A patch of exposed nonpolar side chains, broken by backbone polar groups and bordered by charges, asks a binder to bury hydrocarbon without stranding hydrogen-bond partners. That was the problem posed by this site on a protein tyrosine phosphatase from Leptonema illini. Every structure and binding outcome described here was computed, not measured.

Target sequence: MKKISVLFLCTGNTCRSQMADGYLRGRYGDRFESHSSGSAPDLRKFSETNGVHPYALEMLKRYGIATEGLHSKLWTPYIKGEIPIDIVLTLCGSGRDELEEACPIFPGRAVKAHWGVDDPSHVKGTAEEIDRAFEDAFRIIRRRIDALAALPVETMSREELQREVLHIAAMA

Starting minibinder, 72 residues: GRSMSNAELFRRIEEILLEVLEIFLEAGRPPTEEEMYDYFENHGIKLTGKSAEKYYKQLMELYQIYAERQQQ

A model of the two together, with the target as the first chain:
Amino acid sequence: MKKISVLFLCTGNTCRSQMADGYLRGRYGDRFESHSSGSAPDLRKFSETNGVHPYALEMLKRYGIATEGLHSKLWTPYIKGEIPIDIVLTLCGSGRDELEEACPIFPGRAVKAHWGVDDPSHVKGTAEEIDRAFEDAFRIIRRRIDALAALPVETMSREELQREVLHIAAMA
Amino acid sequence: GRSMSNAELFRRIEEILLEVLEIFLEAGRPPTEEEMYDYFENHGIKLTGKSAEKYYKQLMELYQIYAERQQQ
Repeated sequence: MKKISVLFLCTGNTCRSQMADGYLRGRYGDRFESHSSGSAPDLRKFSETNGVHPYALEMLKRYGIATEGLHSKLWTPYIKGEIPIDIVLTLCGSGRDELEEACPIFPGRAVKAHWGVDDPSHVKGTAEEIDRAFEDAFRIIRRRIDALAALPVETMSREELQREVLHIAAMA
Repeated sequence: GRSMSNAELFRRIEEILLEVLEIFLEAGRPPTEEEMYDYFENHGIKLTGKSAEKYYKQLMELYQIYAERQQQ
């Protein structure tokens, strides 16, 4: 049976889309083919962890999710259609810094929704405050992914799936 | 009604950018920055500052990729 392919998309592809990709892959990888990418990643950041924010890796590990192979990458193969995707989920939040970053758009006929989550990497403070921001963001991401996985996505019409992924966006 | 949620705002921006992309792919040339801004303003959205410049950069990347795909 062919898996449903999902692309989690944000600007940097360092934390939110990585946590989403890891979670979907780790918990629902038997039904979903998970991907992540960024429209404008800075591939020089977090080079020791392949472009992935260390706190994002810690969140995944805390929930027992394997992190091997996670890395930041540019969205170009997806936009060119070289890697087909059924569902595209953008994760840009509403914080002032993010309103200036231009959330990526994805042309084409994939089912699409904006599942916005504020970027926890912009939080300044103690390590405890930053950890809490990452856990809060990851909680929203997990809740939405669990809701997606609760749907019979393999047998739904595209129109039904489009309505449901938009509904899930409103849950948070 | 009134204020648009951030999710609705991003959905609207996406719709408008895709419309601009389609119009100019049909026209066979890329839009200018001013053409994109005018289109947004005619649809009730004023892009300002860094976001306007970054959306134009993204639109131009998408135009180049999709124009090349149409020649296939």

In the starting model, binder helix 1 lay against target S94, C103, I105, P107, K112 and H114. Helix 3 ran from target E100 along the A102–P107 loop to W75, I79 and K80. Each variant was made from, and compared with, the best design so far, called the template.

## Variant 1: L21R, L62N

Scoring L21R with L62N suggested much poorer binding. L21 on helix 1 had rested on target P107, and L62 on helix 3 against target W75, I79, I105 and P107. The variant could not be placed reliably. Polar groups probably suited this nonpolar patch badly, though neither substitution was tested alone.

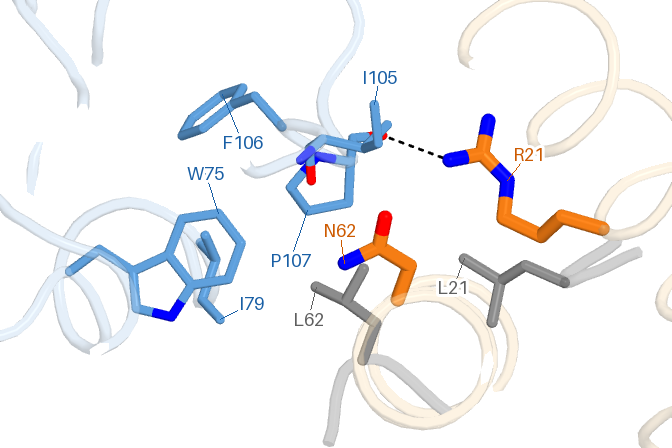
L21R and L62N near target W75, I79, I105 and P107, with old side chains gray, new ones orange and target residues blue. In every panel, a dashed line is a polar contact in that particular model; the discussion ignores those that don't recur across predictions.

## Variant 2: F10M

The predicted effect of F10M on binding was negative. On helix 1, methionine kept the phenylalanine's contacts with target C103 and H114 and also reached E98. A flat, rigid ring may have filled this space better than a flexible chain.

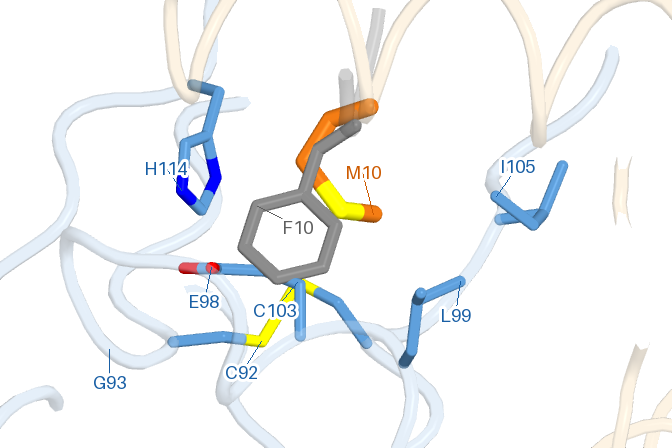
F10M among target E98, C103, I105 and H114.

## Variant 3: L9R

The helix 1 substitution L9R strengthened modelled binding. Leucine had made no consistent contact, and arginine only grazed target L99, which explained little. Elsewhere, binder Q58 gained a hydrogen bond to the target A102 backbone and binder E61 met target I79, while binder L62 lost some packing. This variant became the template.

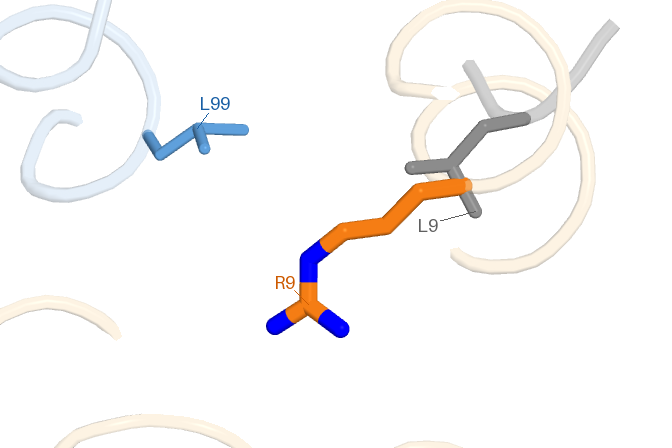
L9R beside target L99.

## Variant 4: R11F, L18F, Y66D

When R11F, L18F and Y66D went into the binder, predicted affinity fell. On helix 1, F11 newly reached target K112, A113 and H114, and F18 kept the leucine's partners, target I105 and P107. However, D66 on helix 3 gave up the tyrosine's contact with target P107, and binder F10 lost target H114. Those losses may have outweighed the added packing.

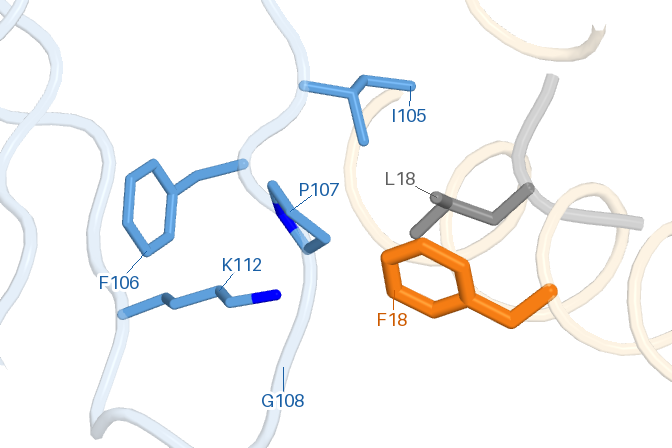
L18F near target I105, F106 and P107.

## Variant 5: E14S, L17F

Scoring E14S with L17F suggested essentially unchanged binding. Both helix 1 positions still touched target I105, but serine lost the glutamate's salt bridge to target K112. The substitutions might each have been harmless, or might have cancelled. The template was kept.

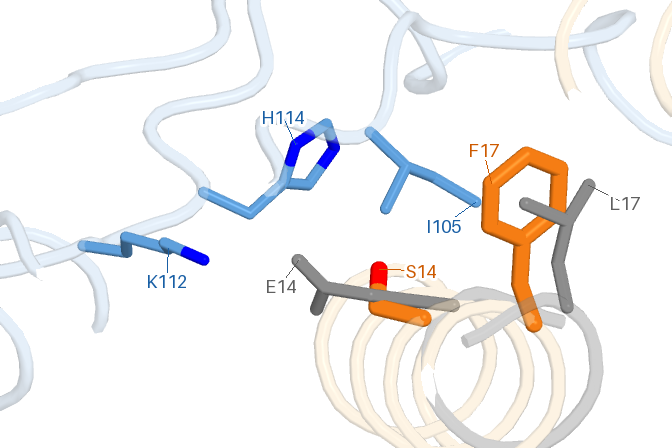
E14S and L17F with target I105, K112 and H114.

## Variant 6: E15D

The computed effect of E15D on binding was negative. Neither residue held a target contact, so the interface offered no explanation. Aspartate's weaker helix propensity could have unsettled helix 1.

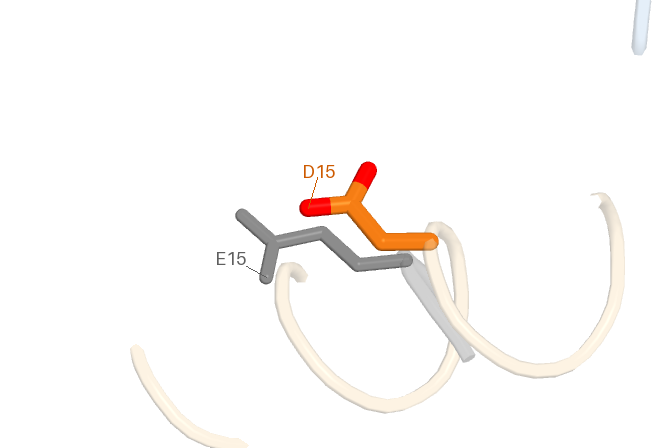
E15D, with no target residue near enough to draw.

## Variant 7: F10Y, E61Q

The paired substitutions F10Y and E61Q strengthened predicted binding. Y10 preserved the ring's packing against target C103, I105 and H114 and added a hydrogen bond to the P104 backbone. On helix 3, Q61 kept a hydrogen bond to target W75, trading contacts with target T76 and I79 for a bond to the target S39 backbone. Either new backbone bond could have helped, and both substitutions were carried forward.

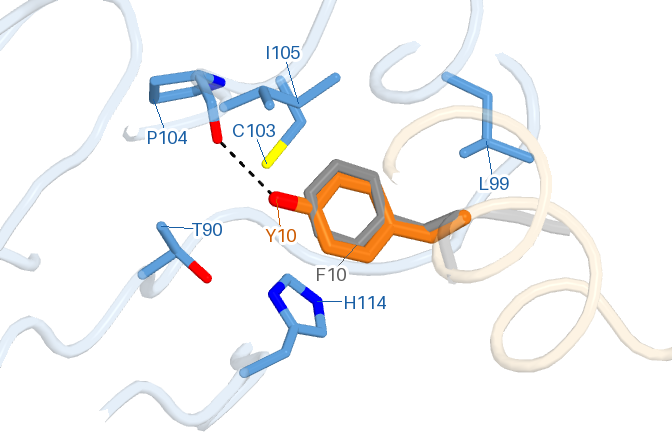
F10Y among target C103, P104, I105 and H114.

## Variant 8: Y10I, Y55H, Q58R

With Y10I, Y55H and Q58R in the binder, expected affinity fell sharply. In the template, Y10 had hydrogen-bonded to the target backbone at P104, while Y55 and Q58 on helix 3 did so at target L99, A102 and I105. No dependable complex emerged, perhaps because this network was disturbed in several places at once.

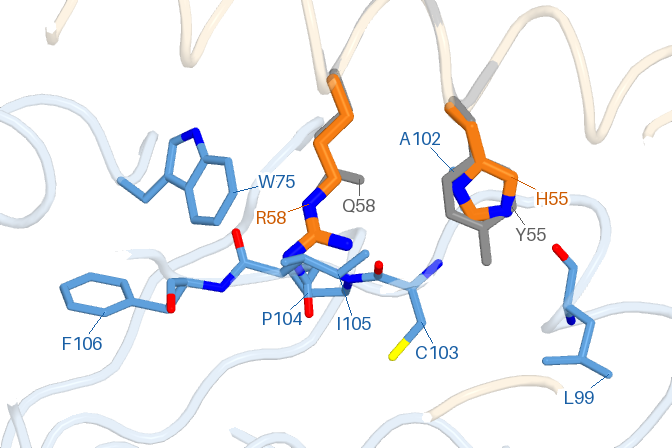
Q58R and Y55H, laid onto the template's pose, near target W75, L99, A102 and I105.

## Variant 9: I13L, Y55F

Scoring I13L with Y55F suggested far poorer binding. Position 13 on helix 1 went from no stable contact to brushing target E101 and I105. F55 kept target A102 and reached I105, but lost the tyrosine's hydrogen bond to the target L99 backbone. Binder Q58 also lost its bond to target A102. The missing hydroxyl was a plausible cause, although I13L could not be excluded.

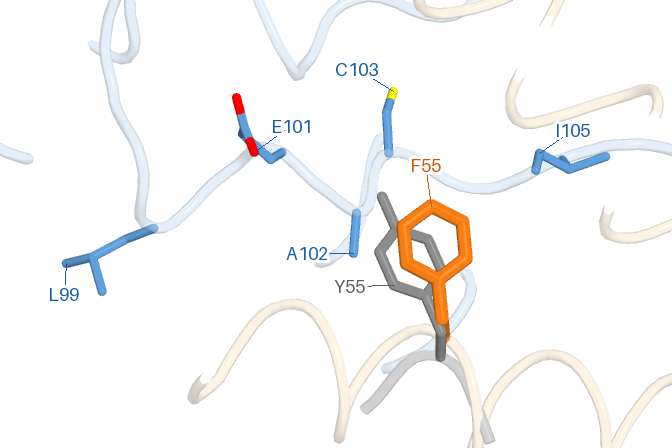
Y55F near target L99, A102 and I105.

## Variant 10: S51R, Q58F, R69N

The modelled effect of S51R, Q58F and R69N, all on helix 3, was strongly negative. S51 had touched target E100, R69 had bonded to the target I79 backbone, and Q58 to the target loop's backbone. The variant's placement was uncertain. Phenylalanine's inability to replace the glutamine's hydrogen bonds was one possible reason.

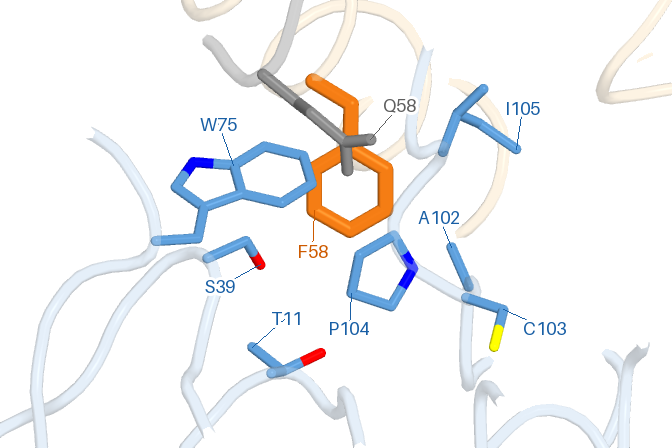
Q58F among target S39, W75, A102, P104 and I105.

## Variant 11: E14S, T48S, K54G

The triple substitution E14S, T48S and K54G left predicted binding about as it was. S14 again lacked the salt bridge to target K112. In a binder loop, S48 turned a glancing contact with target E100 into a hydrogen bond, while G54 on helix 3 lost the lysine's packing on target E101. Gains and losses may have balanced, and the template stayed.

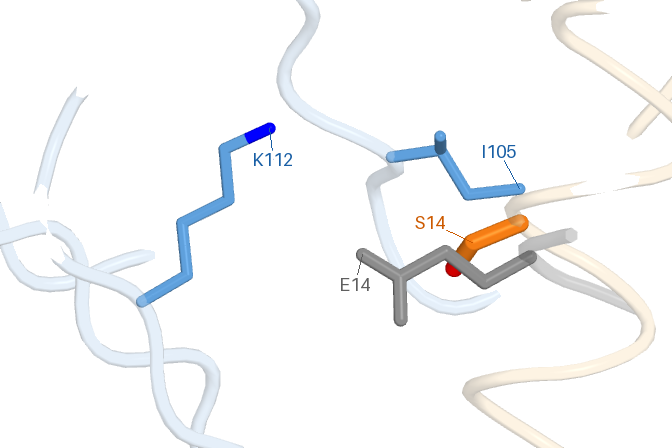
E14S beside target I105 and K112.

## Variant 12: Q61Y, I65H

When Q61Y and I65H were introduced on helix 3, computed affinity dropped steeply. Q61 had hydrogen-bonded to target S39 and W75, and I65 had leaned on target T76, I79 and K80. No convincing bound arrangement was found. Two rings a helical turn apart may have crowded the target helix.

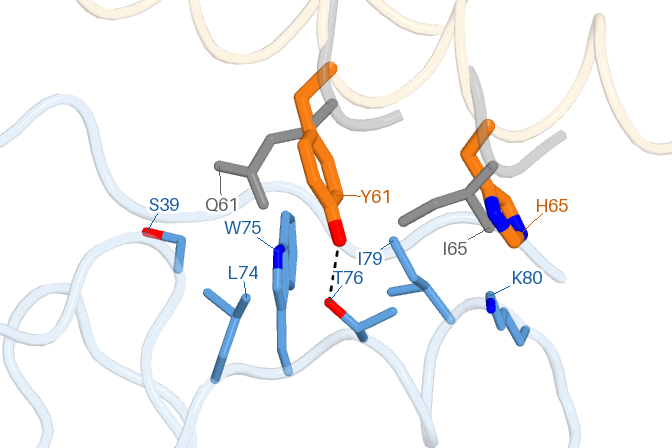
Q61Y and I65H near target S39, W75, T76, I79 and K80.

## Variant 13: N6A, K54G, L62I

Scoring N6A, K54G and L62I suggested better binding. A6 on helix 1 still touched target S94, without the asparagine's hydrogen bond there or its contact with target L99. G54 left target E101 and skimmed A102, while I62 kept target W75 and P107 but not I79. Binder Y55 and Q58 gained packing on target I105 and S39, respectively, so helix 3 may have settled more favorably. All three substitutions entered the template, their separate contributions unknown.

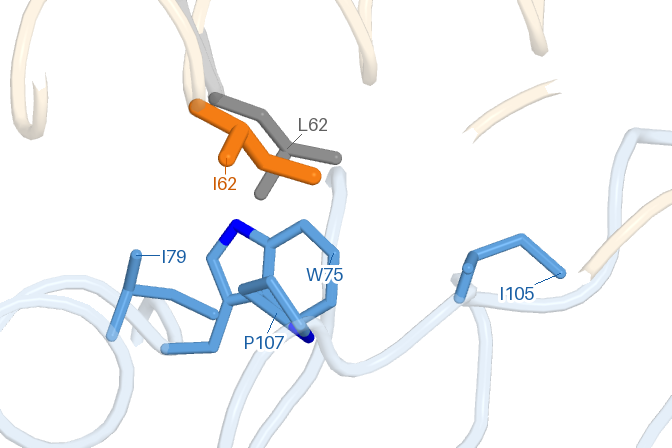
L62I among target W75, I79, I105 and P107.

## Variant 14: Y10F, Y66L

The predicted effect of Y10F with Y66L was roughly neutral. F10 lost the hydrogen bond to target P104 but stayed against C103, I105 and H114. L66 held target I79 and let go of P107. This suggested that the ring at binder position 10 mattered more than its hydroxyl. Neither substitution was adopted.

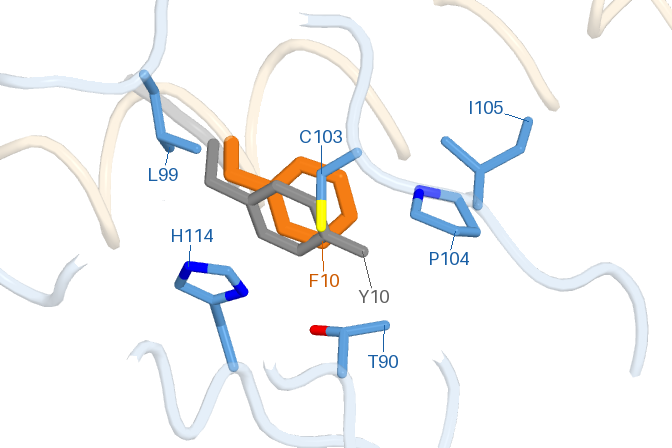
Y10F near target C103, P104, I105 and H114.

## Variant 15: A6L

The single substitution A6L left modelled binding much the same. Like alanine, leucine touched only target S94, so its extra bulk apparently found nothing more to cover. The template retained alanine.

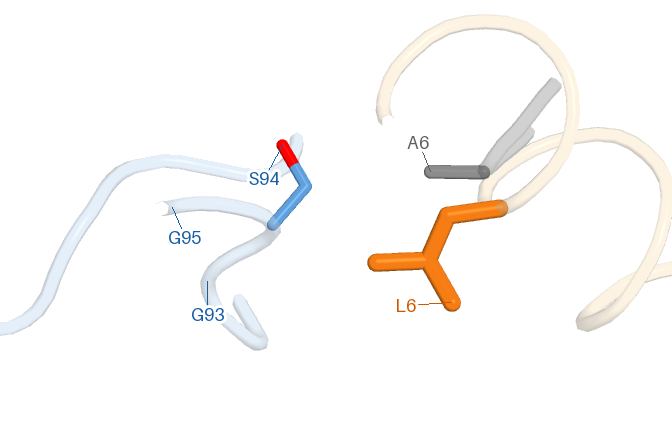
A6L beside target G93, S94 and G95.

## Variant 16: Y10T, L18M

With Y10T and L18M in place, predicted affinity fell. T10 kept target C103 and hydrogen-bonded to E98, but gave up target T90, P104, I105 and H114. M18 retained target P107 and lost I105. Thinner packing along helix 1 was the likely cost.

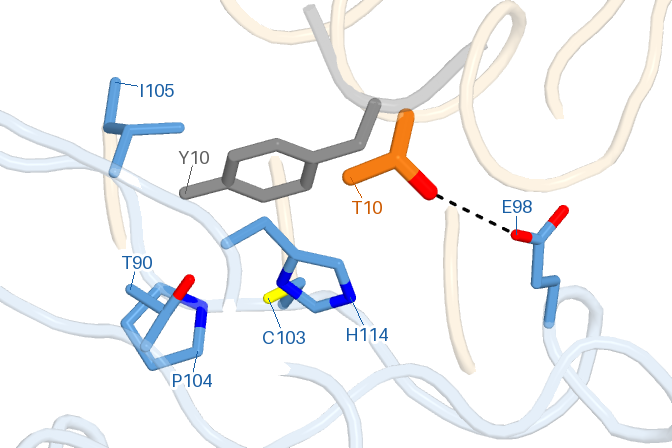
Y10T among target T90, E98, C103, I105 and H114.

## Variant 17: E14I

Scoring E14I suggested much poorer binding. Glutamate had lain against target I105 and paired with K112, whereas the variant had no trustworthy pose. Losing the salt bridge seemed an insufficient explanation, since both variants carrying serine here had held level. A branched, nonpolar side chain may have fitted poorly beside the target lysine.

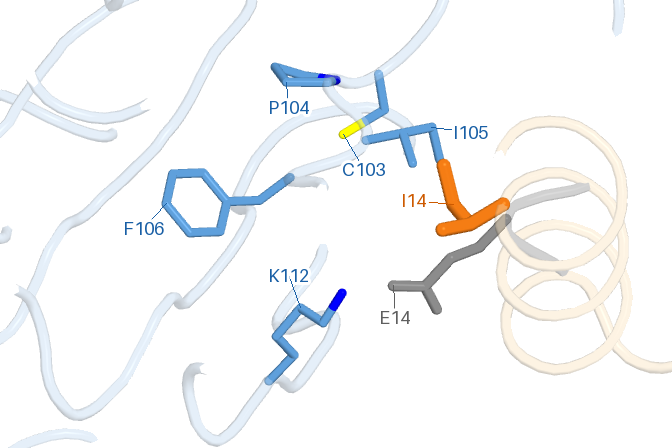
E14I, laid onto the template's pose, near target I105, F106 and K112.

## Variant 18: L17F

The computed effect of L17F on binding was positive. Phenylalanine met target I105 as leucine had, perhaps covering it more fully, and binder S51 gained packing and a backbone-to-backbone hydrogen bond with target E100. E14S might have masked this benefit in variant 5, though the template then was different. L17F was kept.

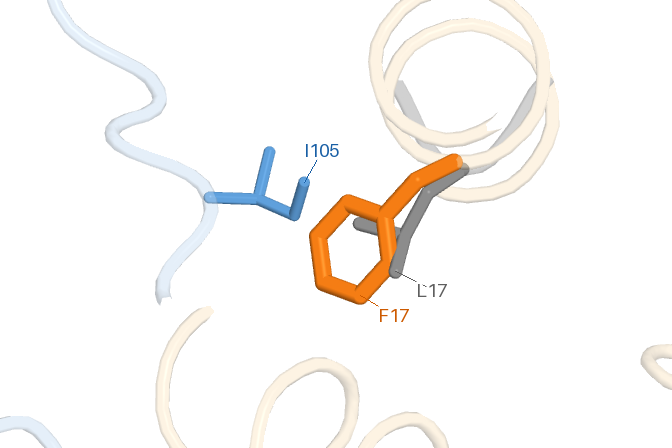
L17F beside target I105.

## The resulting design

Variant 18 was the best overall and was predicted to bind far better than the start. It carried N6A, L9R, F10Y, L17F, K54G, E61Q and L62I.

Final sequence: GRSMSAAERYRRIEEIFLEVLEIFLEAGRPPTEEEMYDYFENHGIKLTGKSAEGYYKQLMQIYQIYAERQQQ

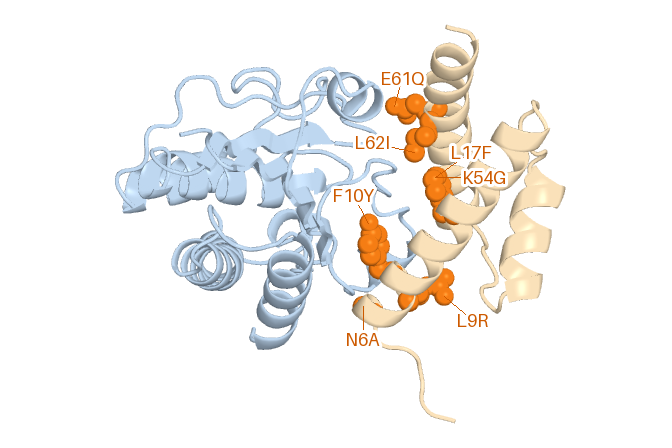
The final complex, with the target pale blue, the binder pale orange and side chains that differ from the start as orange spheres.

## What the predictions favored

On binder helix 1, the predictions favored an aromatic ring at position 10, tyrosine or phenylalanine, against target C103 and H114. Phenylalanine at 17 and leucine at 18 covered target I105, with the leucine also reaching target P107. Binder position 14 suited glutamate, paired with target K112, and tolerated serine in combination. Arginine at 9 and glutamate at 15 were preferred without clear contact explanations, and position 6 needed no more than alanine.

On binder helix 3, the favored pattern was polar groups toward the target's backbone and hydrocarbon toward its side chains. S51, Y55 and Q58 hydrogen-bonded to the target backbone between E100 and I105, and Q61 to target W75. Binder I62, I65 and Y66 together covered target W75, I79, K80 and P107.

Single substitutions argued against methionine at binder position 10, aspartate at 15 and especially isoleucine at 14. Less certainly, because the changes came in groups, the predictions disfavored other nonaromatic residues at 10, replacing Y55 or Q58, polar residues at 21 and 62, and rings at 61 and 65.